Substitutions in an antibody Fv modelled against a DUF7742 domain-containing protein

The target, from unclassified Rhodobacterales and possibly one domain of the full protein, has the sequence: MRAASGAELLLLARCLSRLPVGKRESVATAIIVETQVAADHLRQTGRLHPFGDGSLLARCHQLSPPPEPVTLDREGLHCVILAAEVLLRHSDP

The starting Fv has the sequence: VH: QVQLKESGPGLVAPSQSLSITCTVSGLLDPNSLWNWVRQPPGKGLEWLGMISYQGDTEYNSTLKSRLSISKDNSKSQIFLKMNSLQTIDDARYYCVRVTLTFMIIDYWGQGTLVTVSA VL: QAVVTQESALTTSPGETVTLTCRSSTGAVTTAAYDNWVQEKPDHLFTGLIGATGDRMPGVPARFSGSLIGDKAALTITGAQTEDEAIYFCALTILLVWVFGGGTKLTVL

Folding the sequences together gives this model.
């Protein structure tokens, strides 16, 4: 997948905020893997995958994110931090 | 509330093709995957394949050579075609909706019985 | 090829708590498998009960709950009722490919 934008990082955090705390890390990991699969599919075949075009934007919108931006209070910051940590773990060196 | 209704031929001769139509109440939701599942008599569930709103498909790898799933968004219809039926294909065939929102299986049709006999 | 394994049959009594389990041959079940639970009642009636591990579908009684226990997905019925006698399937997905368990026949006596 291409590098996520700052707006995509916040969109991922917004998707996680609607989840119970214990689900957030594994679901964030799944979203990123699904996004990578969609990106690889597009690259290899020239066709869109059901998970979208290989962007976090496309995949996260499929998850019906809350309409309001994440509030950067303590809980919202934890969602942003978690989203960033999971993205970092799945980024190429 | 979404309703799914399958319509199929009932009886199919061996080696012939099966065509089943799933009619969905209302418009097809772009955030949904439309799946086909079958249940042979007295047995469990077997996933056959799916189609997305954009027309992308995935199939059960053991059946892929015999399956074709298509749809018509304007008629809110999903189609299953399966070739070269044999008695092992006796089953009740179901149309099943899955949301892309966390992959939830939320609506099932009543299914249509297909029997393969001479 | 992933295989999803469930108890073939369980027996309980009205008012008892019973837990059905769902194991994957590919490893521990996590929320990334998007585990779902589906009920089959007589006349081939299939109803979604639980999606995404713990999300109860609208109209499903509160006695039904989903969770992950150890390496398995679990469906718990707290205070089983005679009408809960049914076959329960778990379903796991890996990248849009679904695998159903063999189903657990629950008898309530």
């Amino acid at each position: 997948m291409r590098a996520a934008s700052g707006a995509e990082l916040l969109l991922l955090a917004r998707c996680l905020s609607r989840l119970p705390v214990g689900k957030r890390e594994s679901v964030a990991t799944a979203i990123i893997v699904e996004t990578q699969v969609a990106a690889d599919h597009l690259r290899q075949t020239g066709r869109l995958h059901p998970f979208g075009d290989g962007s976090l934007l496309a995949r996260c919108h499929q998850l019906s994110p809350p309409p309001e931006p994440v509030t950067l209070d303590r809980e919202g910051l934890h969602c942003v931090i978690l989203a960033a940590e999971v993205l970092l773990r799945h980024s190429d060196p | 509330q979404v309703q799914l209704k399958e319509s199929g031929p009932g009886l199919v001769a061996p080696s012939q093709s099966l065509s089943i139509t799933c009619t969905v109440s209302g418009l097809l939701d772009p955030n949904s995957l439309w799946n086909w599942v079958r249940q042979p008599p007295g047995k469990g569930l077997e996933w056959l394949g799916m189609i997305s709103y954009q027309g992308d498909t995935e199939y059960n790898s053991t059946l892929k050579s015999r399956l074709s799933i298509s749809k018509d968004n304007s008629k809110s219809q999903i189609f299953l075609k399966m070739n070269s039926l044999q008695t092992i294909d006796d089953a009740r065939y179901y149309c099943v909706r899955v949301t892309l929102t966390f992959m939830i299986i939320d609506y099932w049709g009543q299914g249509t019985l297909v029997t393969v006999s001479a | 090829q992933a295989v999803v394994t469930q108890e073939s049959a369980l027996t309980t009594s009205p008012g008892e708590t019973v837990t059905l389990t769902c194991r994957s041959s590919t490893g521990a079940v996590t929320t990334a498998a998007y585990d779902n639970w589906v009920q089959e009642k007589p006349d081939h009636l299939f109803t979604g009960l639980i999606g995404a591990t713990g999300d109860r579908m609208p109209g499903v009684p509160a006695r039904f709950s989903g969770s992950l226990i150890g390496d398995k997905a679990a469906l718990t019925i707290t205070g089983a009722q005679t009408e809960d006698e049914a076959i329960y399937f778990c379903a796991l997905t890996i990248l849009l490919v679904w695998v159903f368990g063999g189903g657990t026949k629950l008898t309530v006596l």

The site combines helical target residues, including Lys23, Val27, Glu34, Val37, Arg59, Gln62 and Leu63, with the loop residues Leu19, His49, Pro50 and Phe51. Binder residues are labelled VH or VL, and all others belong to the target. Numbering is sequential along each chain. All structures and binding effects are computed, and none is measured. Each design is compared with the parent sequence, the best one up to that point.

Design 1 combines VL Thr31Ser and VL Tyr34Phe and is expected to be a much weaker binder. In the parent, these CDR-L1 residues lie against Lys23 and Glu34, respectively, and VL Tyr34 also hydrogen-bonds to Glu34. The variant has no reliable pose. Losing the tyrosine hydroxyl is a plausible cause, but cannot be separated from losing the threonine methyl.

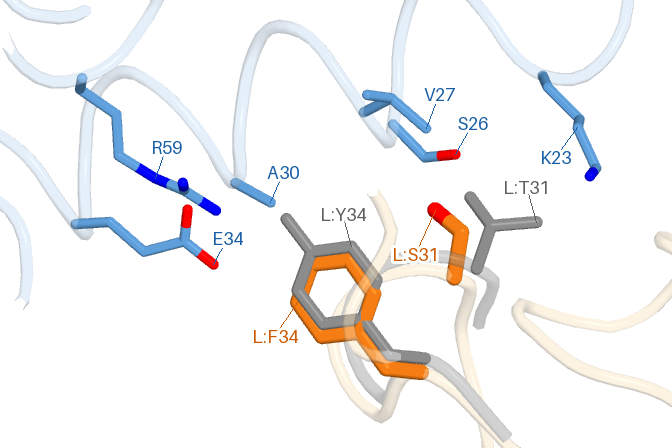
VL Thr31Ser and VL Tyr34Phe are overlaid on the parent pose near Lys23 and Glu34, with old side chains gray, new ones orange and target residues blue. In every panel, a dashed line is a polar contact in that particular model; some don't hold up in repeat predictions, and the text doesn't count them.

Design 2, with VH Ser52Tyr and VH Phe102Ala, is strongly disfavored by the calculation. VH Ser52 in CDR-H2 originally rests on Pro50, while VH Phe102 in CDR-H3 covers Leu19, Val27 and Leu63. No binding mode is confidently assigned. Tyrosine may crowd the proline, and alanine may leave the hydrophobic patch uncovered.

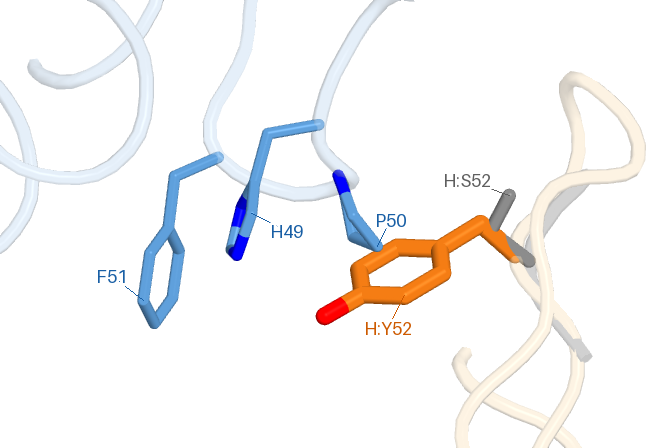
VH Ser52Tyr is overlaid on the parent pose beside His49, Pro50 and Phe51.

Design 3 pairs VH Leu33Arg with VH Met50Leu, and predicted binding is far weaker. The original residues, in CDR-H1 and CDR-H2, only graze Pro50, and the variant cannot be placed with confidence. A charge beside the nonpolar proline may be costly, though either substitution could be responsible.

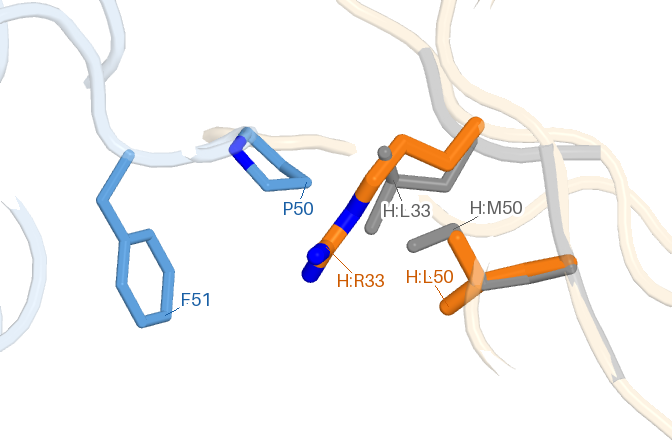
VH Leu33Arg and VH Met50Leu are overlaid on the parent pose near Pro50 and Phe51.

Design 4 carries VH Leu33Glu alone and is inferior by the score. The light contact with Pro50 gives way to an uncertain pose. Together with the arginine variant, this suggests that the position tolerates charge of either sign poorly.

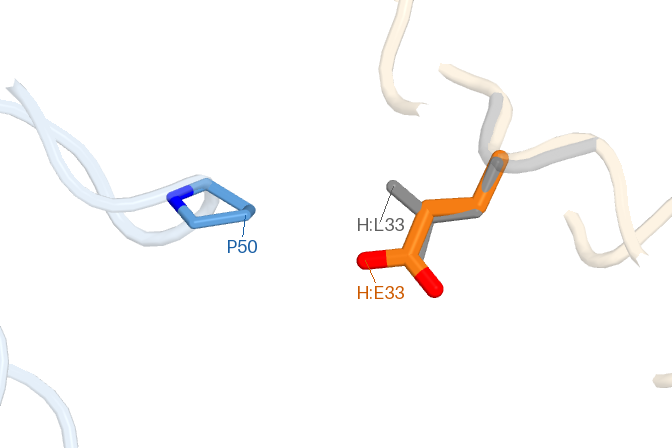
VH Leu33Glu is overlaid on the parent pose near Pro50.

With VH Asp56Trp, VH Thr101Phe and VH Phe102Val, design 5 is expected to bind much more weakly. In the parent, VH Asp56 in CDR-H2 touches Pro50, and VH Thr101 in CDR-H3 hydrogen-bonds to the Gln62 backbone and lies against Leu63. No dependable pose results. Two bulky additions and a smaller side chain on the hydrophobic patch could each spoil the fit.

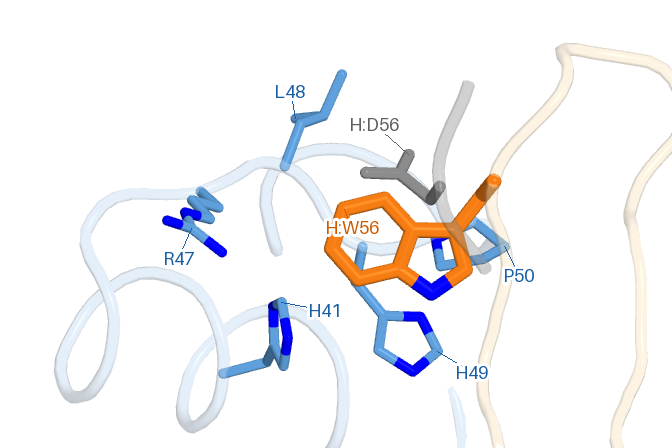
VH Asp56Trp is shown with Arg47, Leu48, His49 and Pro50.

Design 6 introduces VL Ile94Tyr and is favored by the calculation. Neither side chain at this CDR-L3 position makes a steady target contact, so direct contacts do not explain the gain. An effect on loop conformation is possible. This design becomes the parent sequence.

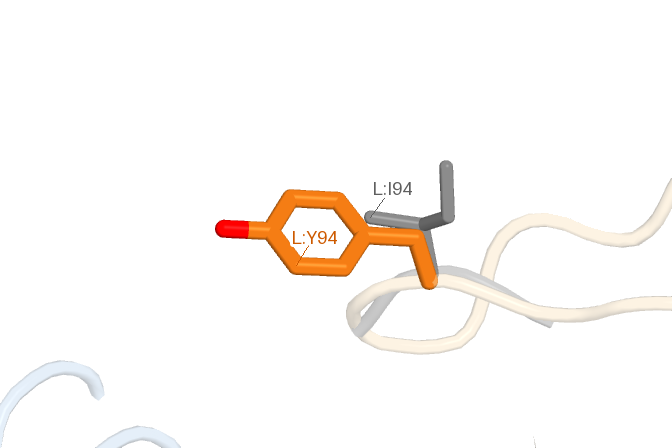
VL Ile94Tyr is shown, with no target residue close enough to draw.

For design 7, VH Thr101Lys, predicted binding is much weaker. The threonine contacts with Gln62 and Leu63 are replaced by no well-defined interface. A long, charged side chain probably fits poorly so close to the target backbone.

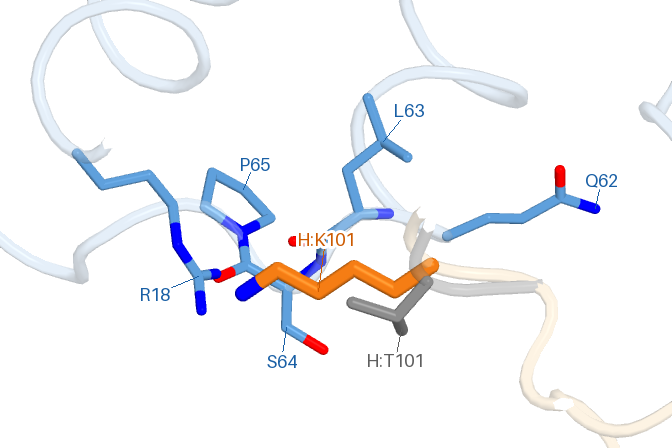
VH Thr101Lys is overlaid on the parent pose near Arg18, Gln62 and Leu63.

Design 8 combines VH Thr101Val with VL Leu96Trp and is far inferior by the score. Valine keeps the shape of threonine but lacks a hydroxyl to offer Gln62. Tryptophan may be too large where VL Leu96, in CDR-L3, meets Pro50 and Phe51. The pose is unreliable, and the two effects remain unresolved.

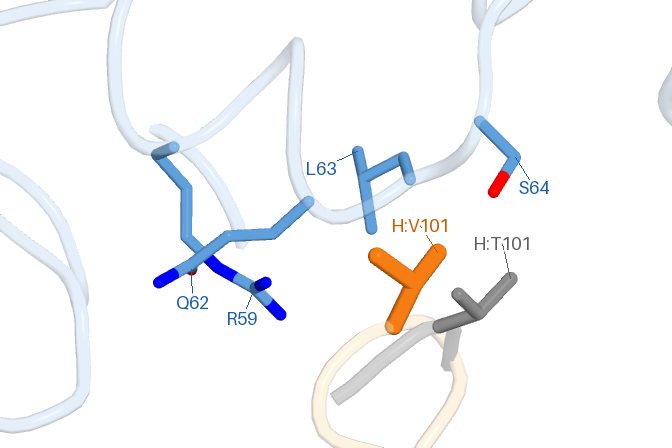
VH Thr101Val is overlaid on the parent pose beside Gln62 and Leu63.

Design 9 contains VH Leu100Gly, VL Tyr34Asp and VL Leu96Lys, and the calculation strongly disfavors it. VH Leu100 in CDR-H3 normally contacts Phe51 and Gln62, with its backbone hydrogen-bonded to Arg59. The variant is not confidently docked. Glycine removes that side chain, aspartate may repel Glu34, and lysine brings charge to Pro50 and Phe51, so no single cause stands out.

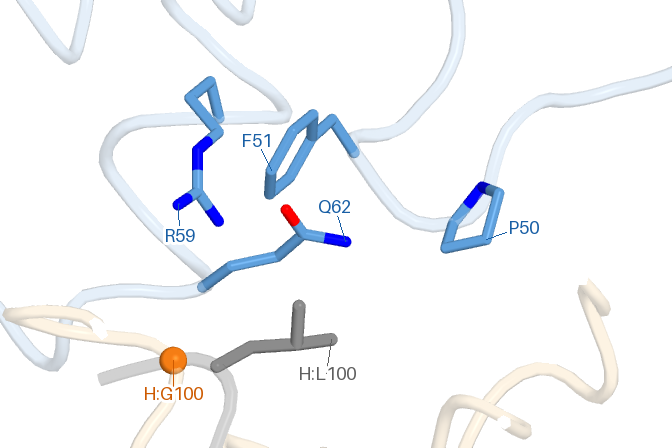
VH Leu100Gly is shown with Pro50, Phe51, Arg59 and Gln62.

Design 10, VH Gln54Asp, is expected to be a far weaker binder. The CDR-H2 glutamine has no persistent target contact, yet the variant lacks a trustworthy pose. The contacts leave this loss unexplained.

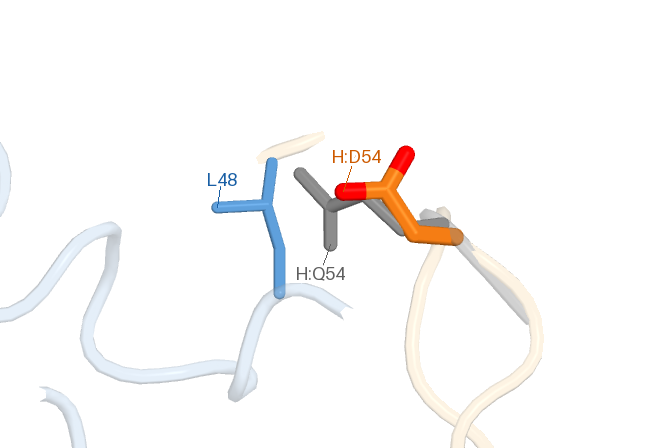
VH Gln54Asp is shown near Leu48.

Design 11 brings together VH Asp56Ser, VL Leu95Asn and VL Trp98Ile, and predicted binding is stronger. VH Ser56 stays against Pro50 but trades the parent's salt bridge with Arg47 for a hydrogen bond to the Leu48 backbone. In CDR-L3, VL Asn95 hydrogen-bonds to His49 where leucine touched Val37, and neither residue at VL 98 steadily contacts the target. Small polar groups may suit the edge of this target loop, although no substitution can be credited individually. All three enter the parent sequence.

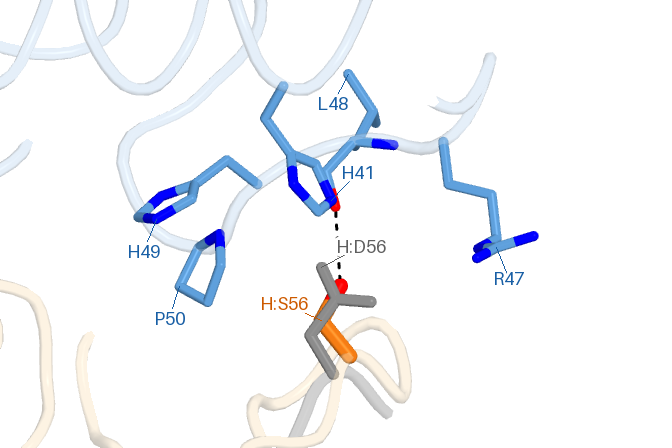
VH Asp56Ser is shown with Arg47, Leu48, His49 and Pro50.

Design 12, with VH Leu33Ile and VL Ala32Lys, is superior by the score. The old residues brush Pro50 and Ala30, respectively, and neither replacement holds a steady contact. Elsewhere, VL Tyr34 gains packing against Ala30 and a hydrogen bond to Arg59. The VL Thr30 backbone takes over a hydrogen bond to Ser26 from VL Thr31, and the bond between VL Asn95 and His49 is lost. The benefit may come indirectly from a resettled CDR-L1. Both substitutions are carried forward.

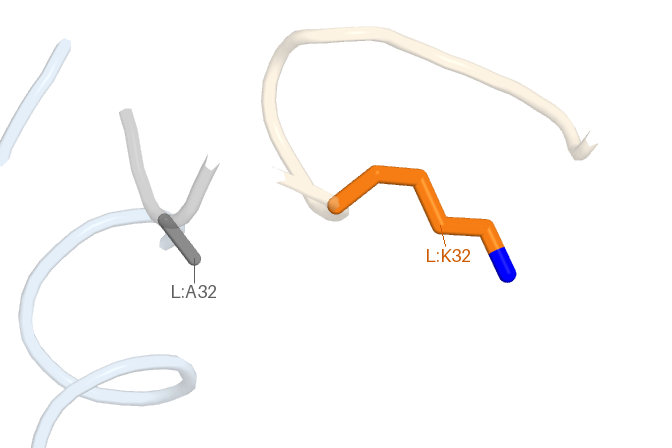
VL Ala32Lys is shown with the old binder overlaid on the new pose and no target residue close enough to draw.

In design 13, VH Thr101Ile makes predicted binding much weaker. Isoleucine still reaches Leu63 but cannot supply the side-chain hydrogen bond to the Gln62 backbone. Packing of VH Asn31 on Gln62 and of VL Thr53 on Leu19 also disappears. The larger nonpolar group may displace its neighbors.

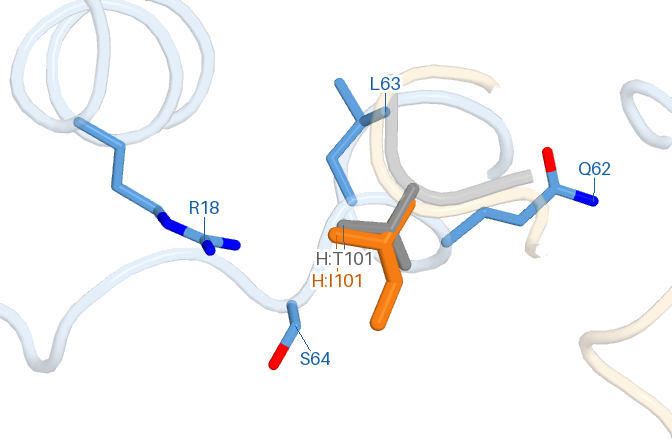
VH Thr101Ile is shown with Arg18, Gln62, Leu63 and Ser64.

Design 14, VH Thr101Asn, is essentially unchanged by the score. Asparagine also keeps the Leu63 contact and loses the Gln62 hydrogen bond, while VL Lys32 gains a contact with Thr29. That bond alone is therefore unlikely to explain the position's sensitivity, and a compact, neutral, polar side chain may matter more. The parent retains threonine.

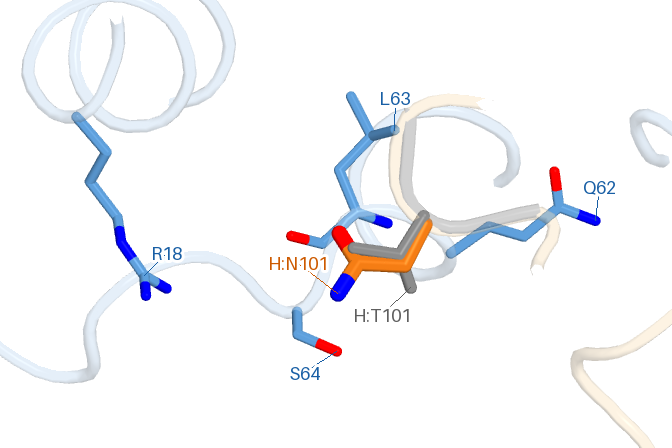
VH Thr101Asn is shown with Arg18, Gln62, Leu63 and Ser64.

Design 15 carries VL Thr53Ala and is expected to be a stronger binder. The CDR-L2 threonine sits against Leu19, whereas alanine only skims Arg18, Leu19 and Pro20. The smaller residue may relieve crowding or avoid burying a hydroxyl. It joins the parent sequence.

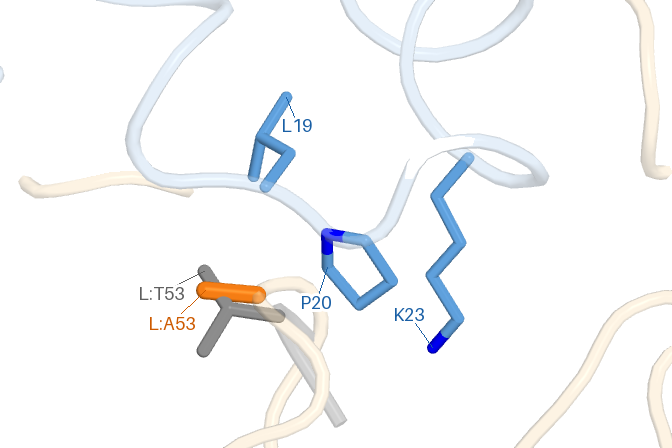
VL Thr53Ala is shown with Leu19, Pro20 and Lys23.

Design 16, VH Leu100Thr, is strongly disfavored by the calculation. Threonine preserves the backbone hydrogen bond to Arg59 and the Gln62 contact but no longer reaches Phe51. VH Asn31 also loses its hold on Gln62, and a new salt bridge from VL Asp55 to Arg18 does not compensate. Hydrophobic contact with Phe51 appears important here.

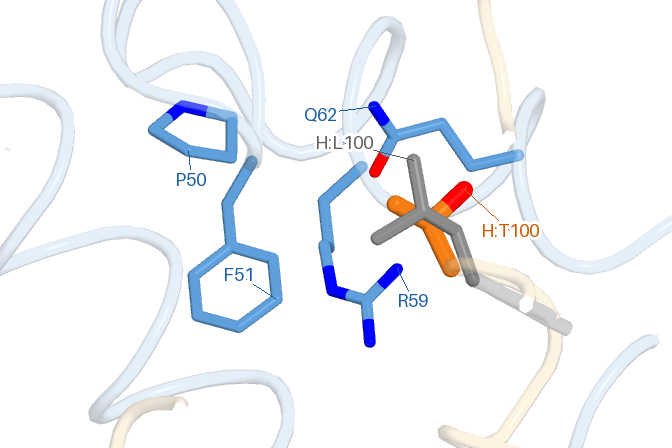
VH Leu100Thr is shown with Pro50, Phe51, Arg59 and Gln62.

Design 17 combines VL Thr30Val, VL Gly51Ala and VL Leu96Tyr, and predicted binding is far weaker. The CDR-L1 and framework substitutions keep their marginal contacts with Ser26 and Lys23, respectively. VL Tyr96 retains packing on His49 and Phe51 and adds a hydrogen bond to His49, but loses Pro50. A poorer fit to this loop is plausible, though the other two substitutions may contribute.

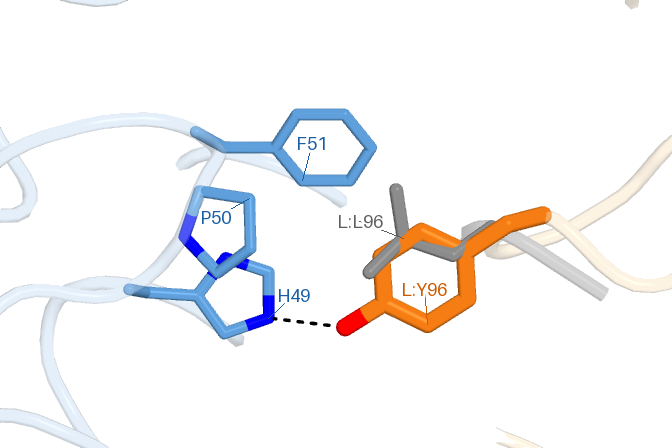
VL Leu96Tyr is shown with His49, Pro50 and Phe51.

Design 15 is the best overall, with a confidently modelled interface and much stronger predicted binding than the starting Fv. It carries VH Leu33Ile and Asp56Ser, together with VL Ala32Lys, Thr53Ala, Ile94Tyr, Leu95Asn and Trp98Ile.

Its sequence is: VH: QVQLKESGPGLVAPSQSLSITCTVSGLLDPNSIWNWVRQPPGKGLEWLGMISYQGSTEYNSTLKSRLSISKDNSKSQIFLKMNSLQTIDDARYYCVRVTLTFMIIDYWGQGTLVTVSA VL: QAVVTQESALTTSPGETVTLTCRSSTGAVTTKAYDNWVQEKPDHLFTGLIGAAGDRMPGVPARFSGSLIGDKAALTITGAQTEDEAIYFCALTYNLVIVFGGGTKLTVL

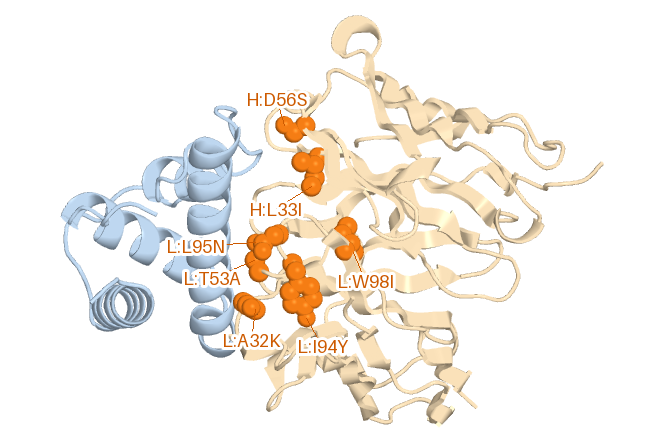
The final complex is shown with the target pale blue, the binder pale orange and side chains that differ from the start as orange spheres.

The predictions favor keeping the hydrophobic center of the interface: VH Leu100 on Phe51, VH Phe102 across Leu19, Val27 and Leu63, and VL Leu96 on His49, Pro50 and Phe51. They also favor a compact, neutral, polar residue at VH 101 beside Gln62, and retention of VL Tyr34, which hydrogen-bonds to Glu34 and Arg59. The evidence for VH Phe102, VL Leu96 and VL Tyr34 comes only from combined substitutions. In the best model, VH Asn31 also engages Gln62, and VL Asp35 and the VL Ala52 backbone hold Lys23.

At the margins, the predictions favor small side chains, with alanine at VL 53 near Leu19 and, less certainly, serine at VH 52 and VH 56 against Pro50. They disfavor charge at VH 33, aspartate at VH 54, threonine at VH 100, and large, nonpolar or charged residues at VH 101.